Designing an antibody Fv against a Mop domain-containing protein

The target is a Mop domain-containing protein, with this sequence: MTIKAINVRNQFKGVIKEIVEGEVVSEIDVQTASGIVTSVITTRSVRDLELRVGSEVIAFVKSTEVSIAKL

The starting Fv, with heavy (H:) and light (L:) chains each numbered sequentially, is: VH: QVHLVQSGAEVKEPGSSVTVSCKASGGNLRAYITSWVRQAPGQGLEWMGGISLLNDATTSAQRFQGRVTFTADESTTTVYMDLSSLRSDDTAVYYCARSPAVAELDDSEAYYGDLFSWGQGTLVTVSS VL: EIVMTQSPATLSLSSGERATLSCRASRSVDTALAWYQQKPGQAPRLLIYDASDRATGFSARFAGSGSGTEFTLTISSLQSEDSAIYYCQQYDYSSPLTFGQGTKVEIK

Predicted starting complex, target first:
């Protein structure tokens, strides 16, 4: 059996609605078809990717970070 | 949008190494992941790995681990692929190609996507 | 590794006909699937991404569909410039990039 580091990712296409910039980290709100998805990334990444309000992006979440609650 | 211009064709002896360069005109290396894909004569496409400056990460496909190295020079917006211990079945056209880089707060794997921009290809011929 | 299987190997049709190319993934790749067009002596060009989104510069004659493990590229009203090899490629985060073996489209 070949073992690979496989992580299923959840993807949400959207447009950046708001950027709350901090000195080290920034909060990014992405308007998606499923609502607002919020990400926290380094402020350096915001600069490196040239992210702005209105930028078209894909928000990703690792499957291990998705929580389930039964209704 | 961005042109990827690769170095010229190479003819190499078995056991030697080759370095293929991929220069991006007017691009930001950190916004993109550069993948390397090769195509042997008459064959399909094979992903070799790539480099992400945003994530400070390189990935090599298992088949090439120990033989391939990816580096970058941001001042010249150039990415390099070095393939060592060449043998005749390494004869192929080598392409660089780009996908969007993915930002995460923590140290993470580079996430490779669709290859929306391609270099023109570099033929590497390994003599028998 | 996710194995991508394309069919048919070669599709030979007349100008104006509809071409249907199939791509199967060995496990679900959701919609993380791209199609590439490659003409002789040229690099591949991105044609379809996210299973159904058409890349800039391609006619609406090209349409991608599918999700999970089964994907289809349709070329309506085949033109002579569509003669090429078409590759599907998965980019699921859970595994390395892998390509199908290609489908050659020929115009009679």
């Amino acid at each position: 059996m070949t073992i690979k580091a496989i992580n299923v990712r959840n993807q949400f296409k959207g447009v950046i609605k708001e950027i709350v910039e901090g000195e080290v980290v920034s909060e990014i709100d992405v308007q998606t078809a499923s609502g607002i998805v919020t990400s926290v990334i380094t402020t350096r990444s915001v600069r490196d990717l040239e992210l702005r309000v209105g930028s078209e992006v894909i928000a990703f979440v690792k499957s291990t970070e998705v929580s389930i609650a039964k209704l | 949008q961005v042109h990827l211009v690769q170095s010229g064709a190479e003819v190499k002896e078995p056991g030697s190494s080759v370095t293929v360069s991929c220069k991006a005109s007017g691009g930001n290396l950190r916004a993109y992941i550069t993948s390397w894909v090769r195509q042997a004569p008459g064959q399909g496409l094979e992903w070799m790995g790539g480099i992400s400056l945003l994530n400070d990460a390189t990935t090599s496909a298992q088949r090439f681990q120990g033989r391939v190295t990816f580096t970058a020079d941001e001042s010249t917006t150039t990415v390099y692929m070095d393939l060592s211990s060449l043998r005749s079945d390494d004869t192929a056209v080598y392409y660089c190609a780009r996908s969007p880089a993915v930002a995460e707060l923590d140290d993470s794997e580079a996430y490779y996507g669709d290859l929306f921009s391609w270099g023109q290809g570099t033929l590497v011929t390994v003599s028998s | 590794e996710i194995v991508m299987t394309q069919s048919p190997a070669t599709l030979s049709l007349s100008s104006g006909e509809r071409a249907t190319l199939s791509c199967r993934a060995s496990r679900s790749v959701d919609t993380a699937l791209a199609w590439y067009q490659q003409k002789p002596g040229q690099a591949p060009r991105l044609l379809i991404y996210d299973a159904s989104d058409r890349a800039t510069g391609f006619s609406a004659r090209f349409a991608g569909s599918g999700s999970g493990t089964e994907f289809t590229l349709t070329i309506s009203s085949l033109q002579s410039e569509d003669s090429a090899i078409y590759y599907c490629q998965q980019y699921d985060y859970s595994s390395p990039l892998t390509f199908g073996q290609g489908t050659k489209v020929e115009i009679k």

All structures and binding effects here are computed rather than measured, and they could be mistaken.

With L:R27N and L:A32S, the predicted association of this binder with the target seems to hold. Both substitutions lie in CDR-L1. The model cannot place the antibody reliably before or after, so we have no contacts to interpret, and the starting design remains our reference.

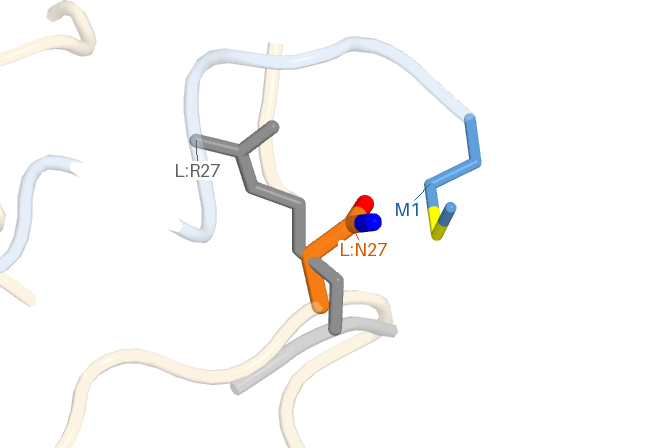
L:R27N near target M1, with the old binder laid onto the new pose, the old side chain in gray, the new one in orange and the target in blue. These views use one predicted model apiece and draw its polar contacts as dashes; the discussion ignores those that don't recur across predictions.

Engineered into the reference, H:L53V and H:L54R in CDR-H2, with H:P100V and H:E104D in CDR-H3, preserve predicted binding. The pose is still uncertain, so contacts explain nothing, and the reference stays.

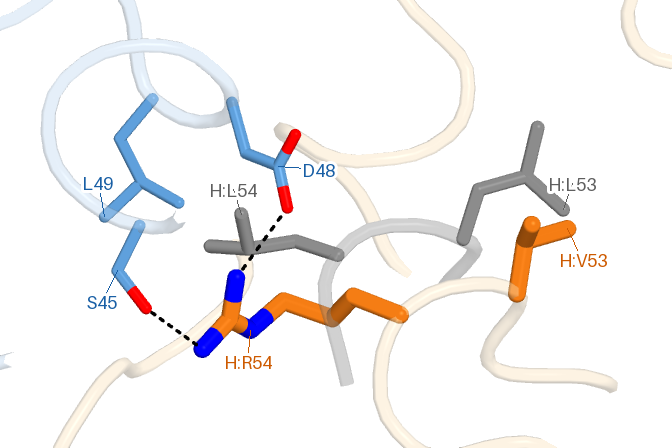
H:L54R and H:L53V with target S45, D48 and L49.

H:L54R, H:A110V and L:D30Q leave the modelled hold on the target tighter. Now we have a credible pose. H:R54 reaches a target helix, forming a hydrogen bond to S45 and a salt bridge to D48, and lying against D48 and L49. Arginine suits this spot, with a charged tip and a greasy stem. L:Q30 rests on target R9, while H:V110 has no steady contact. The previous mutant also had H:R54, so its companions evidently matter. All three substitutions enter the reference.

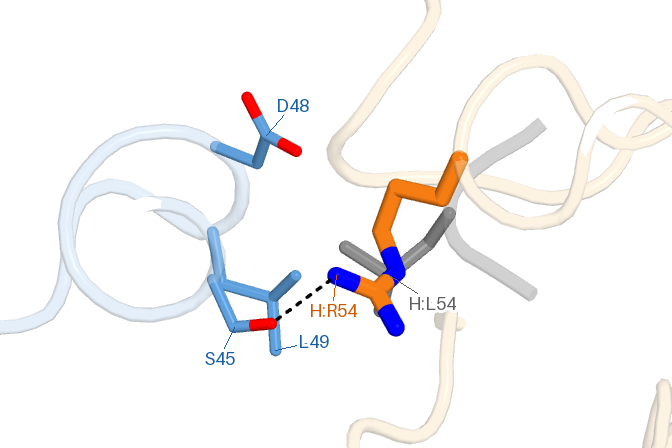
H:L54R with target S45, D48 and L49.

The mutant with H:L53V, H:E104D, H:G113S and L:Q30G is predicted to bind about as strongly. The shorter H:D104 loses the salt bridge to target K62, and L:G30 only grazes R9, which suggests neither contact is essential at this stage. H:53 and H:113 make no steady contact either way. We keep the reference.

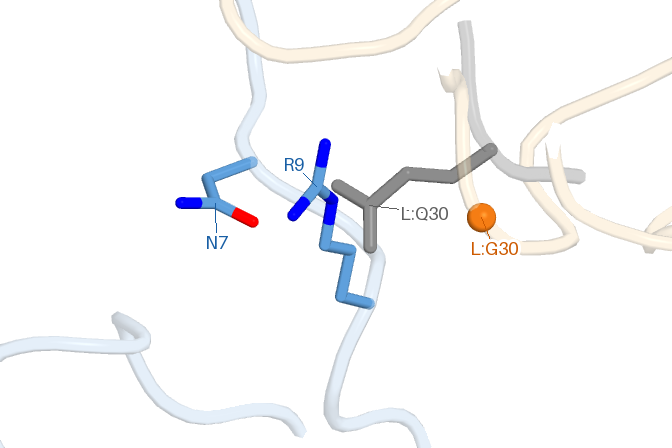
L:Q30G with target N7 and R9.

With H:N28A, H:E109N, L:Y93N and L:S95L, the computed association seems to improve. The pose shifts. H:28 gives up its hydrogen bonds to D48 and E50, and H:109 trades a salt bridge with K62 for packing on K4. In CDR-L3, L:N93 bonds backbone to backbone with A5, where tyrosine simply packed, and L:L95 brushes I3 and A5. H:S108 and H:V110 also gain backbone bonds to T2. Pairing with the target's N-terminal strand plausibly outweighs the losses, and this mutant becomes the reference.

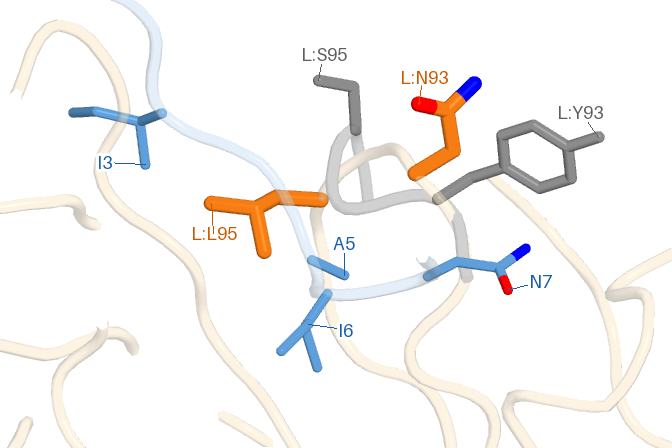
L:Y93N and L:S95L with target I3, A5, I6 and N7.

Introduced together, H:V102T and L:Y91W are predicted to preserve binding. Threonine, shaped much like valine, still sits against target F60. Tryptophan loses the tyrosine's packing and backbone bond with I6 and merely skims Q11, but H:Y111 gains contact with F60, which may compensate. The reference is unchanged.

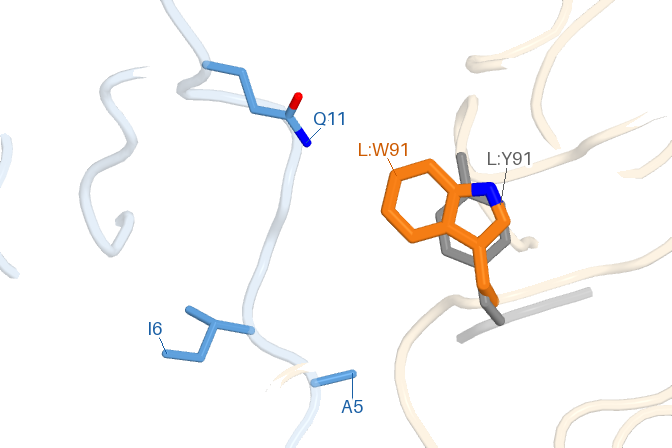
L:Y91W with target A5, I6 and Q11.

L:D53T, L:L95N and L:L97V leave the predicted hold looser. In CDR-L2, a salt bridge to target K13 becomes a hydrogen bond. The two leucines had only light contact around A5, and their replacements have none that lasts. The heavy chain also loses its bridge to D48 and contacts with M1 and T2, so these leucines may help seat the whole antibody. We drop this mutant.

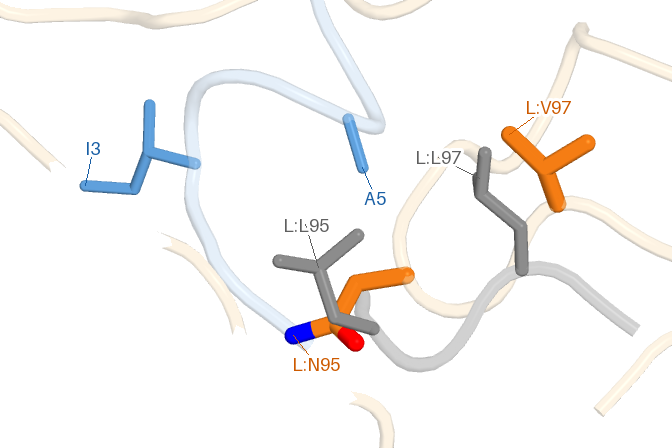
L:L95N and L:L97V with target I3 and A5.

The H:G113L, L:Q30W and L:D92Y mutant is predicted to bind more strongly. H:L113 packs against target I6, which glycine hardly reached. L:W30 lies on R9, where glutamine lay on N7. L:Y92 keeps the aspartate's packing on N7 and hydrogen-bonds to R9 instead of N7, while L:N93 gains a backbone bond to I6. Aromatic rings suit arginine's flat, charged group, and leucine suits isoleucine, so any of them could contribute. We carry all three forward.

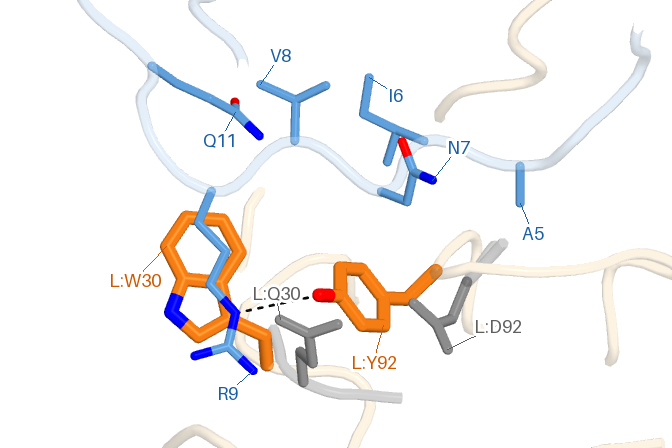
L:D92Y and L:Q30W with target A5, I6, N7, V8, R9 and Q11.

With H:A57Y, H:E104D, H:V110M and L:Y91M, the modelled association seems to deteriorate sharply. H:Y57 gains packing on M1 and I3, but H:D104 again loses K62. H:V110 had packed on M1 and I3 and paired with the backbone of T2 and K4; methionine scarcely touches the strand. L:91 and H:Y112 lose their backbone bonds too. Since H:E104D was tolerated earlier, the failed strand pairing is the likelier cause. The reference stands.

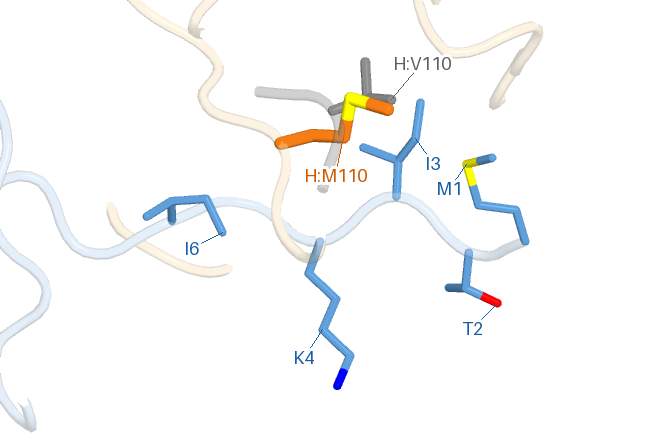
H:V110M with target M1, T2, I3, K4 and I6.

Built into the reference, H:G27Y, H:N55S, H:S108R and H:V110I loosen predicted binding. H:R108 and H:I110 retain their backbone bonds, and H:S55 still meets M1. However, isoleucine loses valine's packing on I3, and H:Y27 loses glycine's faint contact with E50. These small changes explain the result only partly, and none is kept.

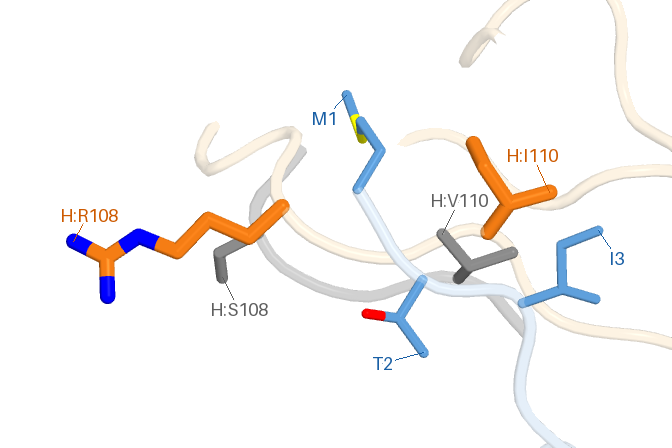
H:V110I and H:S108R with target M1, T2 and I3.

H:A103E, L:D50G and L:Y91L leave the computed hold far looser. No reliable pose survives. H:A103 had nestled against target I41 and L49, a hydrophobic spot likely to reject a larger, charged glutamate. L:Y91 had engaged I6 and L:D50 had grazed Q11, so the blame may be shared. We return to the reference.

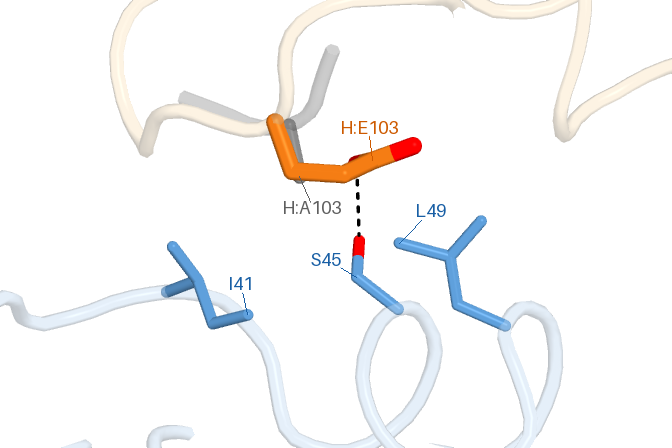
H:A103E with target I41, S45 and L49.

The H:D107F and L:L97K mutant is expected to bind much less strongly. The model again cannot settle on a pose. Phenylalanine cannot replace the aspartate's hydrogen bond to target S45, and lysine brings a charge where leucine lay near A5. Either could be responsible, and both are discarded.

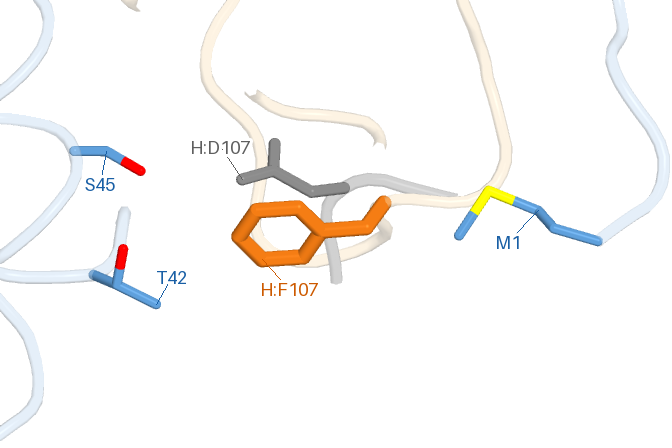
H:D107F with target M1, T42 and S45.

With H:A31V and L:S94P, the predicted association seems to deteriorate. Locally, both add contact: H:V31 in CDR-H1 reaches E50 as well as L49, and L:P94 covers I3, K4 and A5. Yet H:R54 loses its bridge to D48, H:V102 leaves F60, and H:V110 leaves I3. The added bulk may nudge the antibody off better contacts. The reference stays.

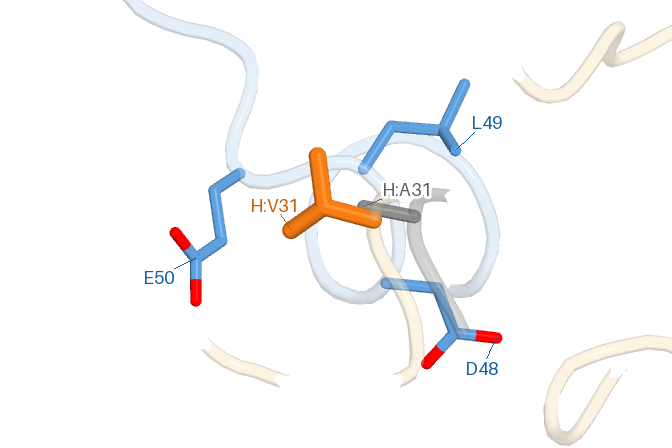
H:A31V with target D48, L49 and E50.

Applied to the reference, H:R54L, L:Y92D and L:L95S are expected to loosen binding. Each restores a starting residue. H:L54 lies on S45 and D48 but cannot bond to them, L:D92 loses R9, and L:S95 loses the leucine's packing on I3, K4 and A5. The pose moves, and H:R30 picks up a bridge to D48, apparently without making up the loss. We keep none of these reversions.

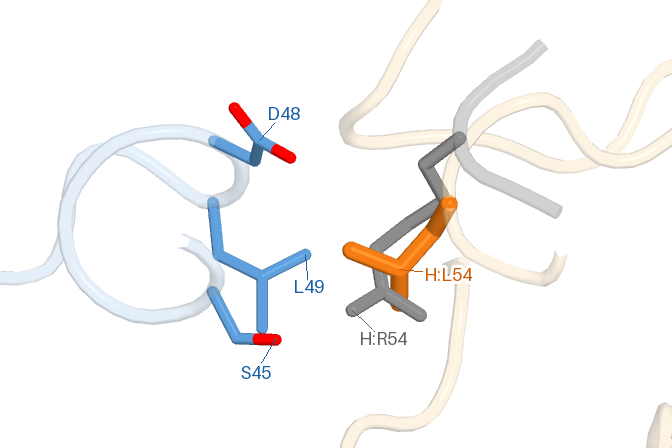
H:R54L with target S45, D48 and L49.

H:D107G, L:D50Y, L:Y92T and L:S94G leave the modelled hold much looser. L:Y50 gains packing on Q11 and a hydrogen bond to the R9 backbone. But H:G107 loses S45, L:T92 loses N7 and R9, L:G94 no longer brushes A5, and the heavy chain's backbone bonds to T2 disappear. The new glycines may also make both CDR3 loops too flexible. The reference is retained.

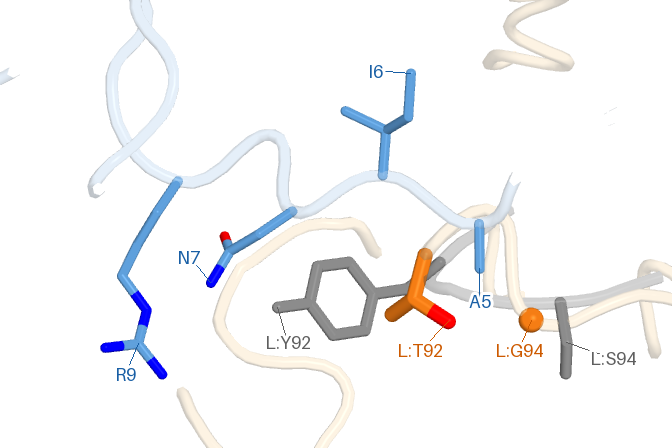
L:Y92T and L:S94G with target A5, I6, N7 and R9.

The H:S108R and L:D53E mutant is predicted to bind more strongly. H:108 keeps its backbone bond to T2, while L:E53 loses the aspartate's salt bridge and only grazes K13. Elsewhere, H:A57 gains packing on I3 and H:Y112 on K4. The substituted side chains offer no obvious explanation, and H:S108R also appeared in a mutant that fared worse, so we cannot credit it alone. Both join the reference.

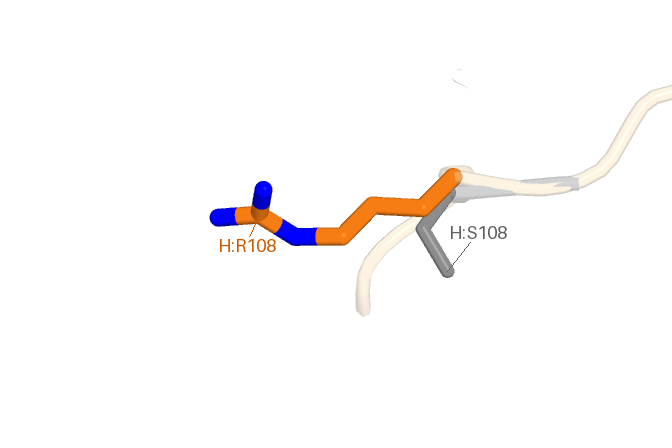
H:S108R, with no target residue close enough to be drawn.

With H:L105D, H:Y111P and H:L113P, the computed association seems to deteriorate severely. The pose becomes unreliable. These CDR-H3 residues had covered largely hydrophobic surface: H:L105 on V40 and I41, H:Y111 on K4, I6 and V8, and H:L113 on I6. Aspartate is ill suited there, and prolines probably distort the segment that pairs with the target strand. We set this mutant aside.

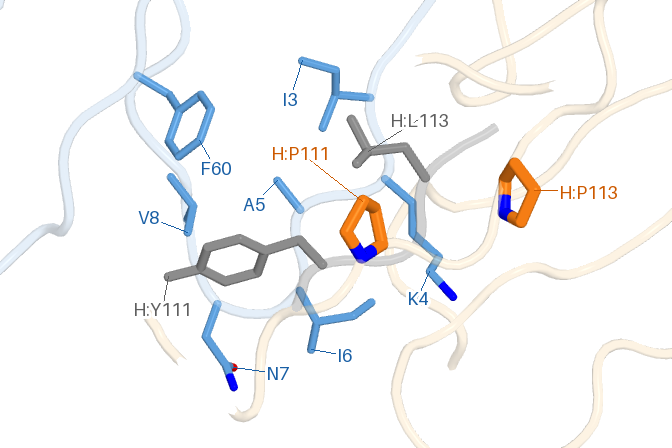
H:Y111P and H:L113P with target I3, K4, A5, I6, N7, V8 and F60.

Engineered into the reference, H:A31K, H:R54F and H:N55K greatly loosen predicted binding. H:K31 gains a salt bridge to E50, and H:K55, like the asparagine, hardly meets M1. H:F54 lies along the helix but lacks arginine's bonds to S45 and D48, and H:A103 loses L49. As with leucine at H:54, packing alone seems a poor replacement, though the lysines may share the blame. The reference stays.

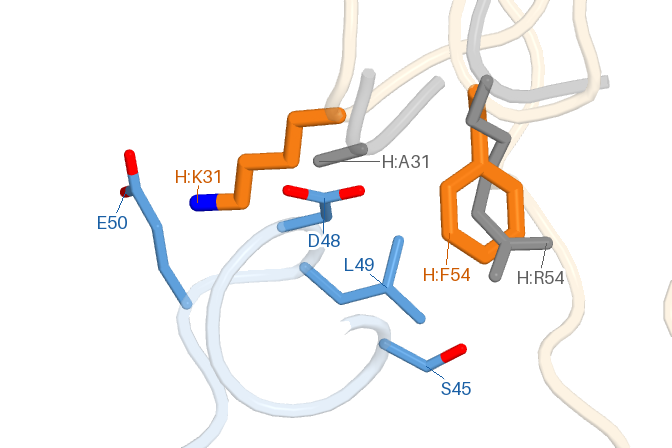
H:R54F and H:A31K with target S45, D48, L49 and E50.

The best design overall is therefore the reference completed by H:S108R and L:D53E, with a confidently modelled interface and far better predicted binding than the start. It also carries H:N28A, H:L54R, H:E109N, H:A110V, H:G113L, L:D30W, L:D92Y, L:Y93N and L:S95L.

Its sequence is: VH: QVHLVQSGAEVKEPGSSVTVSCKASGGALRAYITSWVRQAPGQGLEWMGGISLRNDATTSAQRFQGRVTFTADESTTTVYMDLSSLRSDDTAVYYCARSPAVAELDDRNVYYLDLFSWGQGTLVTVSS VL: EIVMTQSPATLSLSSGERATLSCRASRSVWTALAWYQQKPGQAPRLLIYDASERATGFSARFAGSGSGTEFTLTISSLQSEDSAIYYCQQYYNSLPLTFGQGTKVEIK

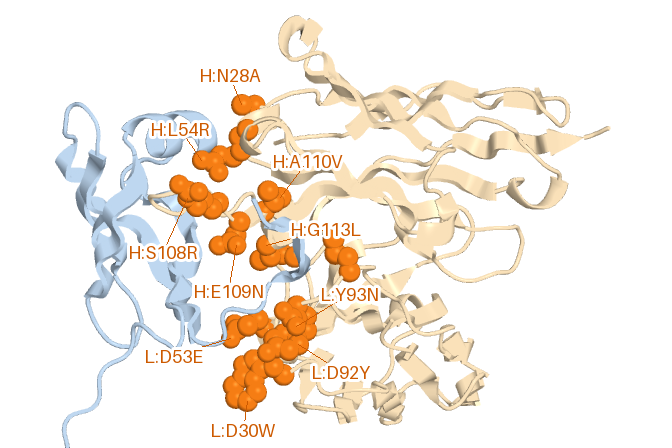
The whole final complex, with the target in pale blue, the binder in pale orange and side chains that differ from the start as orange spheres.

So what does this target want? The predictions favor backbone pairing with its N-terminal strand, T2 to I6, through H:108, H:110, H:112, L:91 and L:93. Around that pairing they favor hydrophobic cover: valine at H:110, tyrosine at H:111 and H:112, leucine at H:113 and L:95, and an aromatic ring at L:91. At N7 and R9 they favor the aromatic L:Y92 and L:W30. At the helix they favor arginine at H:54 for S45 and D48, aspartate at H:107 for S45, small alanines at H:31 and H:103 against L49, and leucine at H:105 over V40 and I41.

Because substitutions always came in groups, each preference is an inference. The predictions argue against charges on the hydrophobic patches, prolines in the pairing segment of CDR-H3, larger residues at H:31 or H:110, and nonpolar replacements at H:54 or H:107. Salt bridges to K13 and K62 look more dispensable, and an extra local contact seldom seems worth disturbing the hold on the strand or the helix.